Mutating a minibinder against a sugar phosphate isomerase/epimerase

The target was a sugar phosphate isomerase/epimerase from Bacteroidota.

Target sequence: MKIKNRREFIKTTSLGVLGAALLSKYGMSACASPQAPAAIKSGIGIQLYTIRDAMSQDVPGTLKKVADIGYQYLELAGYNNGQFYGYSPAEFKKLVGDLGMEIISSHTGVEVKGVDTSNVDIMAEAHAELGVKYCVQPWLVEERRVSADSYRQFVEELNIIGDVFKRYGIRFAYHNHDFEFFEVDGLIPYTDIFLKEGNPDLLTFELDHYWVARAGFNSVDLMKQFPGRFELWHIKDMEDSEDQFFAPVGEGIIDYKAIMEVADVAGMKYFFVEQDATRDGRAMEAIETSFKNMQNKILI

Starting binder, 81 residues: MMTPEEQAKVRKAKSTLIIALERSFPGHQPSPLERARIADLLYDYHVALGGDPGLTKEELREKVASYTDADFDELRRLVQQ

Backbone model:
């Protein structure tokens, strides 16, 4: 780490002066990579939020690197007003498909603050054209976490939105963090409200195992208690450290081999490697490490 | 050149700030309480880096309270560099 970079960070964030430099500087490398390894039966997915810096700079080039590593399934985080990372649904579908990958899922809340039922049909139409199997509500604003009744109202809204997506052939999911496990009005919202009042025909769950562990809960116990409810997983690992930071999958303390043993009980259909941050900024190296550990240590 | 103890303080302050930012998902504005906490963590990170923030904690809280979604997105990106 150079002293110049630290000074620049302090100056930029202290003074509130933020510069955005959008620069396309990637030279296209010839893609002569072999096909994804044949040893993977179910396909390994990735949530593209993990590599959001690279995606912001070079969408086609970054997707080629993801495919070259061997990832087969994508979950998107770049929906914005009918487009995906600046592409139309048809253009993005072709771009990904030409690389031999499939778009399975999309986090719909990246563009929208909370659930916006006035836009649900527009969003669902764009996603149906893209051909996804799932749309995911990834987050709940803090103002709606203030009581059990606020949580119940939100879950009823999720059921309503799930019904809209169902008309387009799309399954709707909610992705957890740790705060859904914090007690409110004598209840645990995730288990006592989301999982009990979320209609299974309209709403499934994307279980993020890192955030469950950070909340002090056990994913295996949850999946056994609520069988069939967790069709999507985020595979995100926890560093063995006091701050419980993120780690490349297989480099942390979460026992993903044990978690994978209950995939059928949980109703899992797809999973996505994710890592929200790295200590060194090397997210592309981290997703390669995670892929190799999934293939060679966890899925065997 | 920082000592091992100074390096450990920087590492912890950085990771604590990053984790707080990842609870405030892109496209979802942090609450006033979350903003105050992020500002305090950002201040602590500046101090750990051996810099002078040029502001008090209260002044930085006021700045972060006015951050747009784009400002938080840029902060998330910068802190990982």
């Amino acid at each position: 780490m150079k002293i110049k970079n630290r000074r620049e960070f302090i100056k930029t964030t202290s003074l509130g002066v933020l510069g955005a430099a959008l620069l396309s500087k990637y030279g296209m490398s010839a893609c002569a990579s072999p096909q994804a390894p044949a040893a993977i039966k179910s396909g390994i997915g990735i949530q593209l939020y993990t590599i959001r810096d690279a995606m912001s700079q070079d969408v086609p080039g970054t997707l080629k690197k993801v495919a070259d590593i061997g990832y087969q399934y994508l979950e998107l985080a770049g929906y914005n007003n009918g487009q995906f990372y600046g592409y139309s649904p048809a253009e993005f579908k072709k771009l990904v498909g030409d690389l031999g990958m499939e778009i399975i899922s999309s986090h719909t809340g990246v563009e929208v603050k909370g659930v916006d039922t006035s836009n649900v049909d527009i969003m669902a139409e764009a996603h149906a054209e893209l051909g996804v199997k799932y749309c995911v509500q990834p987050w709940l604003v803090e103002e709606r976490r203030v009581s059990a009744d606020s949580y119940r109202q939100f879950v009823e809204e999720l059921n309503i939105i799930g019904d809209v997506f169902k008309r387009y052939g799309i399954r709707f999911a909610y992705h957890n963090h740790d705060f859904e496990f914090f007690e409110v009005d004598g209840l645990i919202p995730y288990t006592d409200i989301f999982l009990k009042e979320g209609n299974p025909d309209l709403l499934t769950f994307e279980l993020d195992h890192y955030w469950v562990a950070r909340a002090g809960f056990n994913s295996v116990d949850l999946m056994k208690q609520f069988p069939g409810r967790f069709e999507l997983w985020h595979i995100k690992d926890m560093e063995d450290s006091e701050d419980q930071f993120f780690a490349p999958v297989g480099e942390g303390i979460i026992d993903y081999k044990a978690i994978m043993e209950v995939a059928d009980v949980a109703g899992m259909k797809y999973f996505f490697v994710e890592q929200d941050a790295t200590r060194d900024g090397r997210a592309m190296e981290a997703i390669e490490t995670s892929f190799k550990n999934m293939q060679n240590k966890i899925l065997i | 050149m920082m000592t091992p103890e100074e390096q450990a303080k920087v590492r912890k302050a950085k990771s604590t700030l990053i984790i707080a930012l990842e609870r405030s998902f892109p496209g979802h504005q942090p609450s006033p309480l979350e903003r105050a906490r992020i500002a305090d963590l950002l201040y602590d990170y500046h101090v750990a880096l051996g810099g002078d923030p040029g502001l008090t904690k209260e002044e930085l809280r006021e700045k972060v309270a006015s951050y747009t979604d784009a400002d938080f997105d840029e902060l998330r990106r910068l802190v990982q560099q």

Every structure and effect reported here came from computer prediction, and none was measured.

The first trial changed the binder's glutamine 81 to tyrosine, at a chain end with no steady target contact. The mutation was predicted to be neutral for binding, so the starting design remained the baseline. The pose shifted and the ring rested against the target's Asp280 and Gly281, apparently adding little.

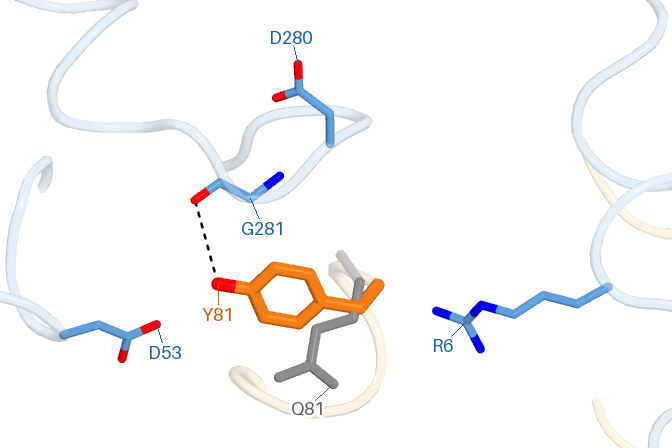
Glutamine 81 to tyrosine near the target's Asp280 and Gly281, with the old side chain gray, the new one orange and target residues blue. Here and below, any dashes link polar atoms that lie close in one sampled model; the text counts only contacts that most of the models share.

The second trial took glycine 27 to leucine, in a binder loop, where the glycine had no lasting contact. The predicted result was better engagement of the target, and this became the baseline. Leucine packed against the target's Pro138, probably supplying a nonpolar surface that glycine lacked.

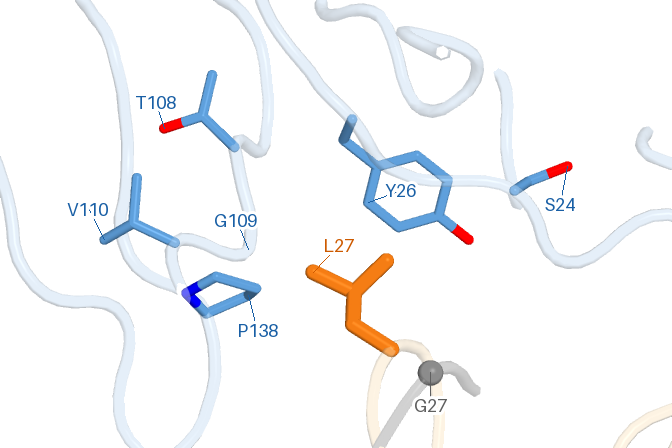
Glycine 27 to leucine, with the target's Thr108, Gly109 and Pro138.

The third trial paired arginine 11 to tryptophan with proline 26 to valine. The arginine, in the first helix, formed a salt bridge with the target's Glu239 and lay against its like-charged Arg279; the loop proline touched the target's Trp139. The modelled complex was looser, and both mutations were dropped. Valine still met Trp139, but tryptophan only grazed Arg279, and the binder's Leu27 left Pro138 as the pose moved. Losing either the salt bridge or proline's rigidity could have been responsible.

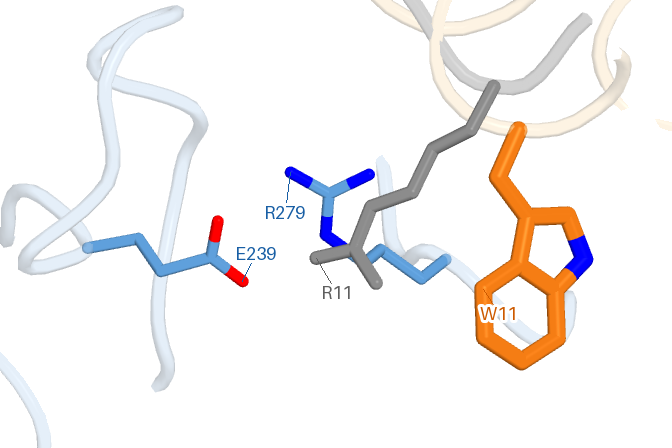
Arginine 11 to tryptophan, with the target's Glu239 and Arg279.

The fourth trial changed serine 24 to asparagine. This loop serine had a backbone hydrogen bond to the target's Trp139. The complex was expected to be as stable as before, and the serine stayed. In a shifted pose, asparagine leaned on Trp139 without that bond, perhaps an even trade.

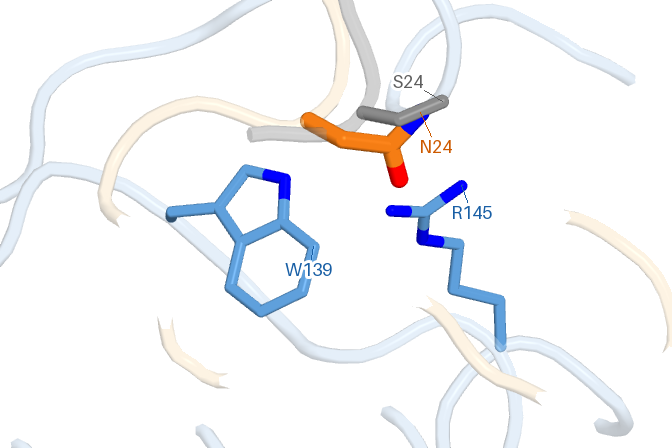
Serine 24 to asparagine, with the target's Trp139 and Arg145.

The fifth trial turned tyrosine 45 to phenylalanine, in the second helix, where the ring lay against the target's Phe9. This binder was predicted to grip less firmly and was set aside. Phenylalanine kept Phe9, and both it and the binder's Leu49 reached the target's Ile3. Those added contacts did not explain the loss.

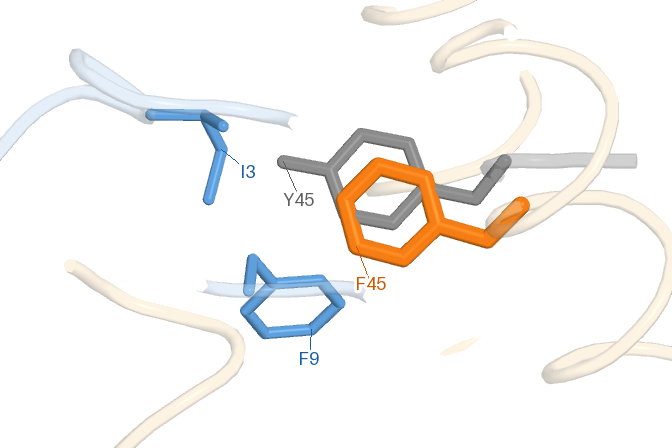
Tyrosine 45 to phenylalanine, with the target's Ile3 and Phe9.

The sixth trial shortened glutamate 22 to aspartate. The loop glutamate hydrogen-bonded to the target's Tyr49, made a salt bridge with its Arg52, and touched its Phe246 and like-charged Asp276. The change helped predicted binding and entered the baseline. Aspartate kept Tyr49 and Asp276 but gave up Arg52 and Phe246. The binder resettled, its Leu33 gaining packing and a backbone hydrogen bond with the target's Glu143, so the shorter acid may have allowed a better overall fit.

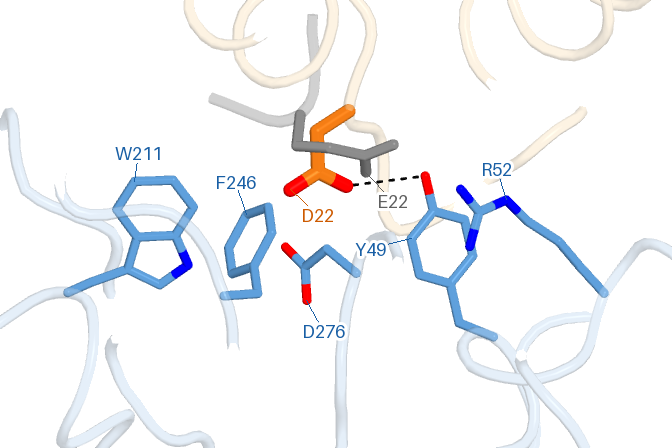
Glutamate 22 to aspartate, with the target's Tyr49, Arg52, Phe246 and Asp276.

The seventh trial changed isoleucine 19 to valine, where the first helix met the target's Trp211 and Phe246. Computed engagement suffered, and isoleucine was retained. Valine touched both rings in a shifted pose, but with one carbon fewer it probably filled the space less well.

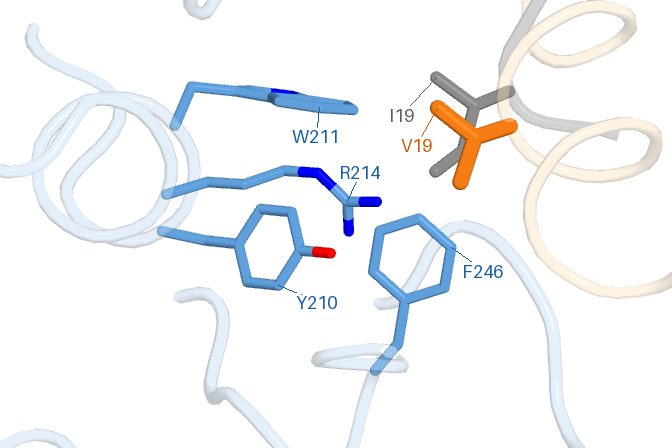
Isoleucine 19 to valine, with the target's Trp211 and Phe246.

The eighth trial took serine 15 to aspartate. A turn earlier on that helix, the serine hydrogen-bonded to the target's Asp243 and nestled against its Phe245. The predicted complex was far looser, so the baseline stood. The pose moved and aspartate found a salt bridge with the target's Arg279, but replacing a hydrogen bond to Asp243 with a repelling charge probably cost much more.

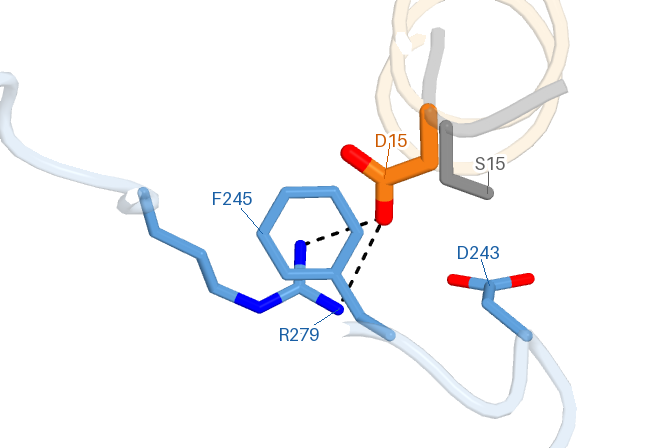
Serine 15 to aspartate, with the target's Asp243, Phe245 and Arg279.

The ninth trial changed phenylalanine 25 to tyrosine, a loop position resting on the target's His107 and Pro138. Expected stability was about the same, and the mutation was not kept. In the new pose tyrosine merely brushed the target's Tyr49, suggesting that the old packing was dispensable.

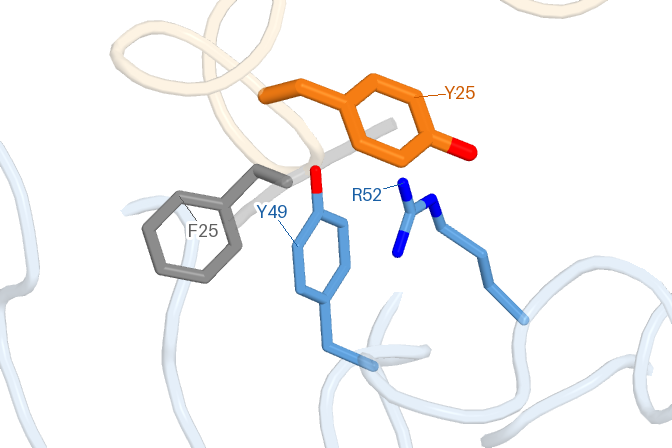
Phenylalanine 25 to tyrosine near the target's Tyr49 and Arg52, with the old binder laid onto the new pose.

The tenth trial shortened glutamate 34 to aspartate, in the second helix. On the target, the glutamate hydrogen-bonded to Trp139 and the backbone of Glu142, formed a salt bridge with Arg145, and lay near the like-charged Glu143. The predicted grip was much weaker, and glutamate stayed. The variant could not be placed reliably on the target. Aspartate has the same charge, so it plausibly lacked the reach to meet these partners together.

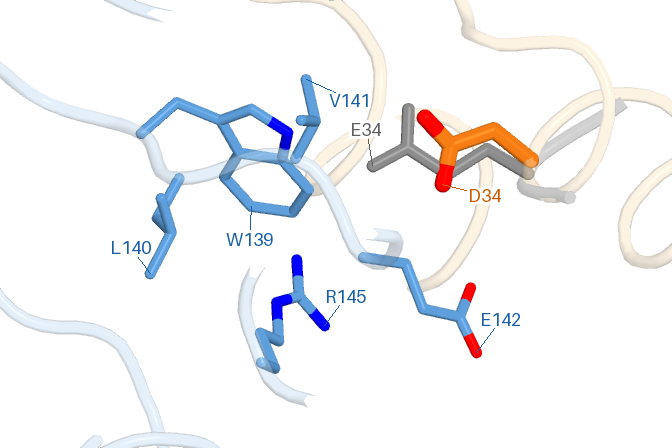
Glutamate 34 to aspartate near the target's Trp139, Glu142 and Arg145, with the variant laid onto the earlier pose.

The eleventh trial turned lysine 14 to leucine, at a first-helix position without steady target contact. The change badly hurt predicted binding and was discarded. Leucine found no partner either, but the pose moved, separating the binder's Asp22 from the target's Asp276 and its Phe25 from the target's Pro138. The cause was unclear and presumably indirect.

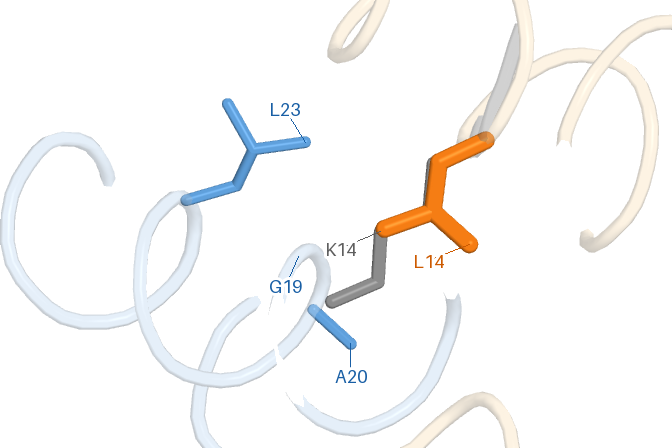
Lysine 14 to leucine near the target's Gly19, Ala20 and Leu23, with the old binder laid onto the new pose.

The twelfth trial changed aspartate 71 to asparagine, in the fourth helix, where the acid had no regular target partner. Predicted engagement was essentially unchanged, as was the baseline. Asparagine hydrogen-bonded to the backbone of the target's Leu18, while the binder's Leu27 replaced its Phe25 against the target's Pro138. The rearrangement apparently brought no net benefit.

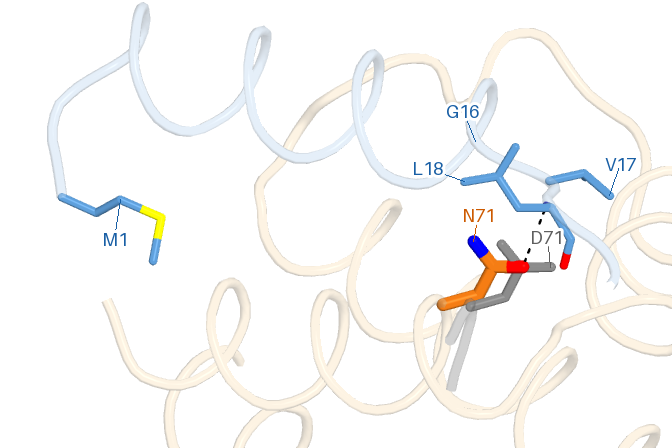
Aspartate 71 to asparagine, with the target's Val17 and Leu18.

The thirteenth trial took phenylalanine 25 to glutamine, again removing the ring that lay on the target's His107 and Pro138. The modelled complex was about as tight, and phenylalanine remained. Glutamine settled against the target's Tyr49 and Ala77 in a shifted pose. Together with the tyrosine result, this suggested a tolerant position that did not need an aromatic ring.

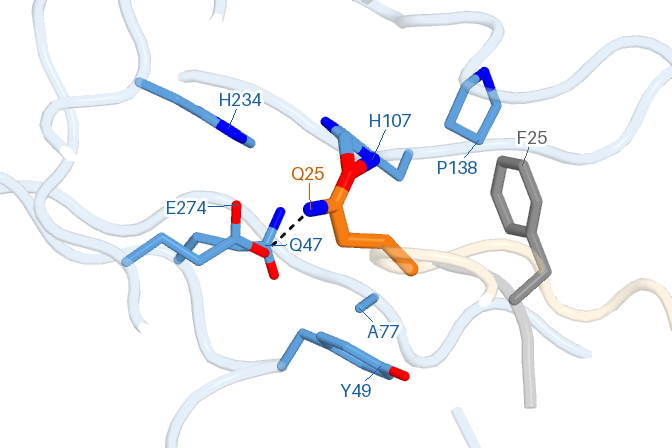
Phenylalanine 25 to glutamine, with the target's Tyr49, Ala77, His107 and Pro138.

The fourteenth trial changed glutamate 74 to glutamine, another fourth-helix residue with no steady contact. The complex was expected to be more stable, and this became the baseline. Glutamine made no lasting contact itself, but the pose moved: the binder's Arg76 formed a salt bridge with the target's Asp53, though near its Arg52, and the binder's Leu27 reached the target's His107. Removing a negative charge may have eased the helix's approach to Asp53.

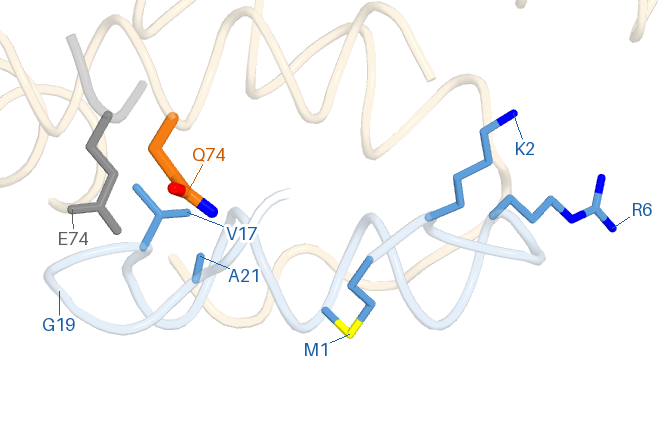
Glutamate 74 to glutamine, with the target's Met1, Lys2 and Arg6.

The fifteenth trial cut arginine 77 to alanine on the same helix, where the arginine also had a salt bridge to the target's Asp53. The binder was predicted to hold less firmly, so arginine was kept. Alanine made no steady contact, and in the altered pose the binder's Arg76 lost its bridge too. The paired positive charges had probably held this helix in place.

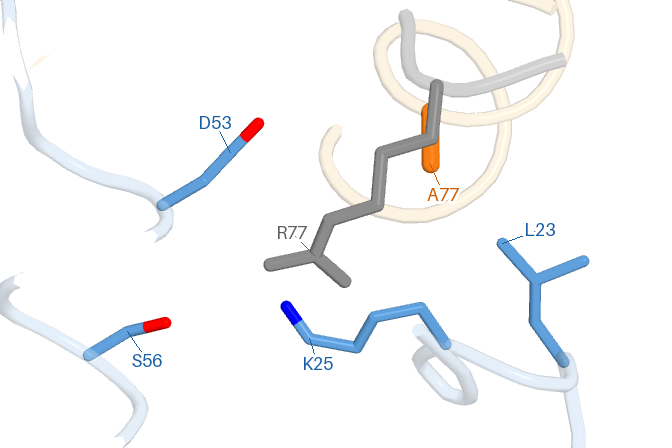
Arginine 77 to alanine, with the target's Asp53 and Ser56.

The sixteenth trial combined glutamine 7 to glutamate with serine 24 to asparagine. The glutamine, in the first helix, had no steady contact, and the serine now lay against the target's Trp139. The pair helped predicted binding and was carried forward. Glutamate stayed clear of the target, while asparagine hydrogen-bonded to the backbone of the target's Ala77. As the pose shifted, the binder's Arg23 gained a backbone hydrogen bond with the target's Tyr49, and its His28 bonded to the backbone of the target's Thr108. These bonds may explain the gain, but neither mutation could take sole credit, since asparagine alone had been neutral on an earlier baseline.

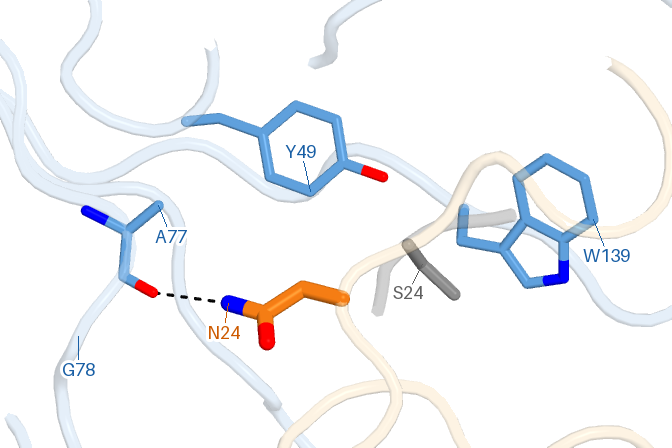
Serine 24 to asparagine, with the target's Tyr49, Ala77 and Trp139.

That design was the best overall, with a confidently modelled interface and far better predicted binding than the start. It carried glutamine 7 to glutamate, glutamate 22 to aspartate, serine 24 to asparagine, glycine 27 to leucine and glutamate 74 to glutamine.

Final binder: MMTPEEEAKVRKAKSTLIIALDRNFPLHQPSPLERARIADLLYDYHVALGGDPGLTKEELREKVASYTDADFDQLRRLVQQ

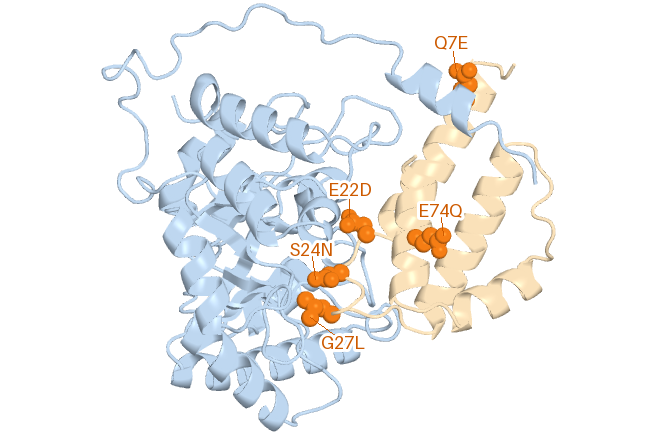
The whole final complex, with the target pale blue, the binder pale orange and the side chains that differ from the start as orange spheres.

Along the binder's first helix, the predictions favored a small, uncharged hydrogen-bonding residue at 15, facing the target's Asp243, and isoleucine's nonpolar bulk at 19, against the target's Trp211 and Phe246. In the loop they favored a short acid at 22, bonded to the target's Tyr49, and leucine at 27, which ended up on the target's Thr108 and Gly109, while position 25 was forgiving. Position 34 called for a long acid reaching the target's Trp139, Glu142 backbone and Arg145. The fourth helix did best with glutamine at 74 and arginines facing the target's Asp53.

The predictions argued most strongly against an acid at binder position 15, a shorter acid at 34 and leucine in place of Lys14, and also against trimming Ile19, Tyr45 or Arg77. Extra contacts alone did not ensure a predicted gain, and residues with no steady contact could still matter.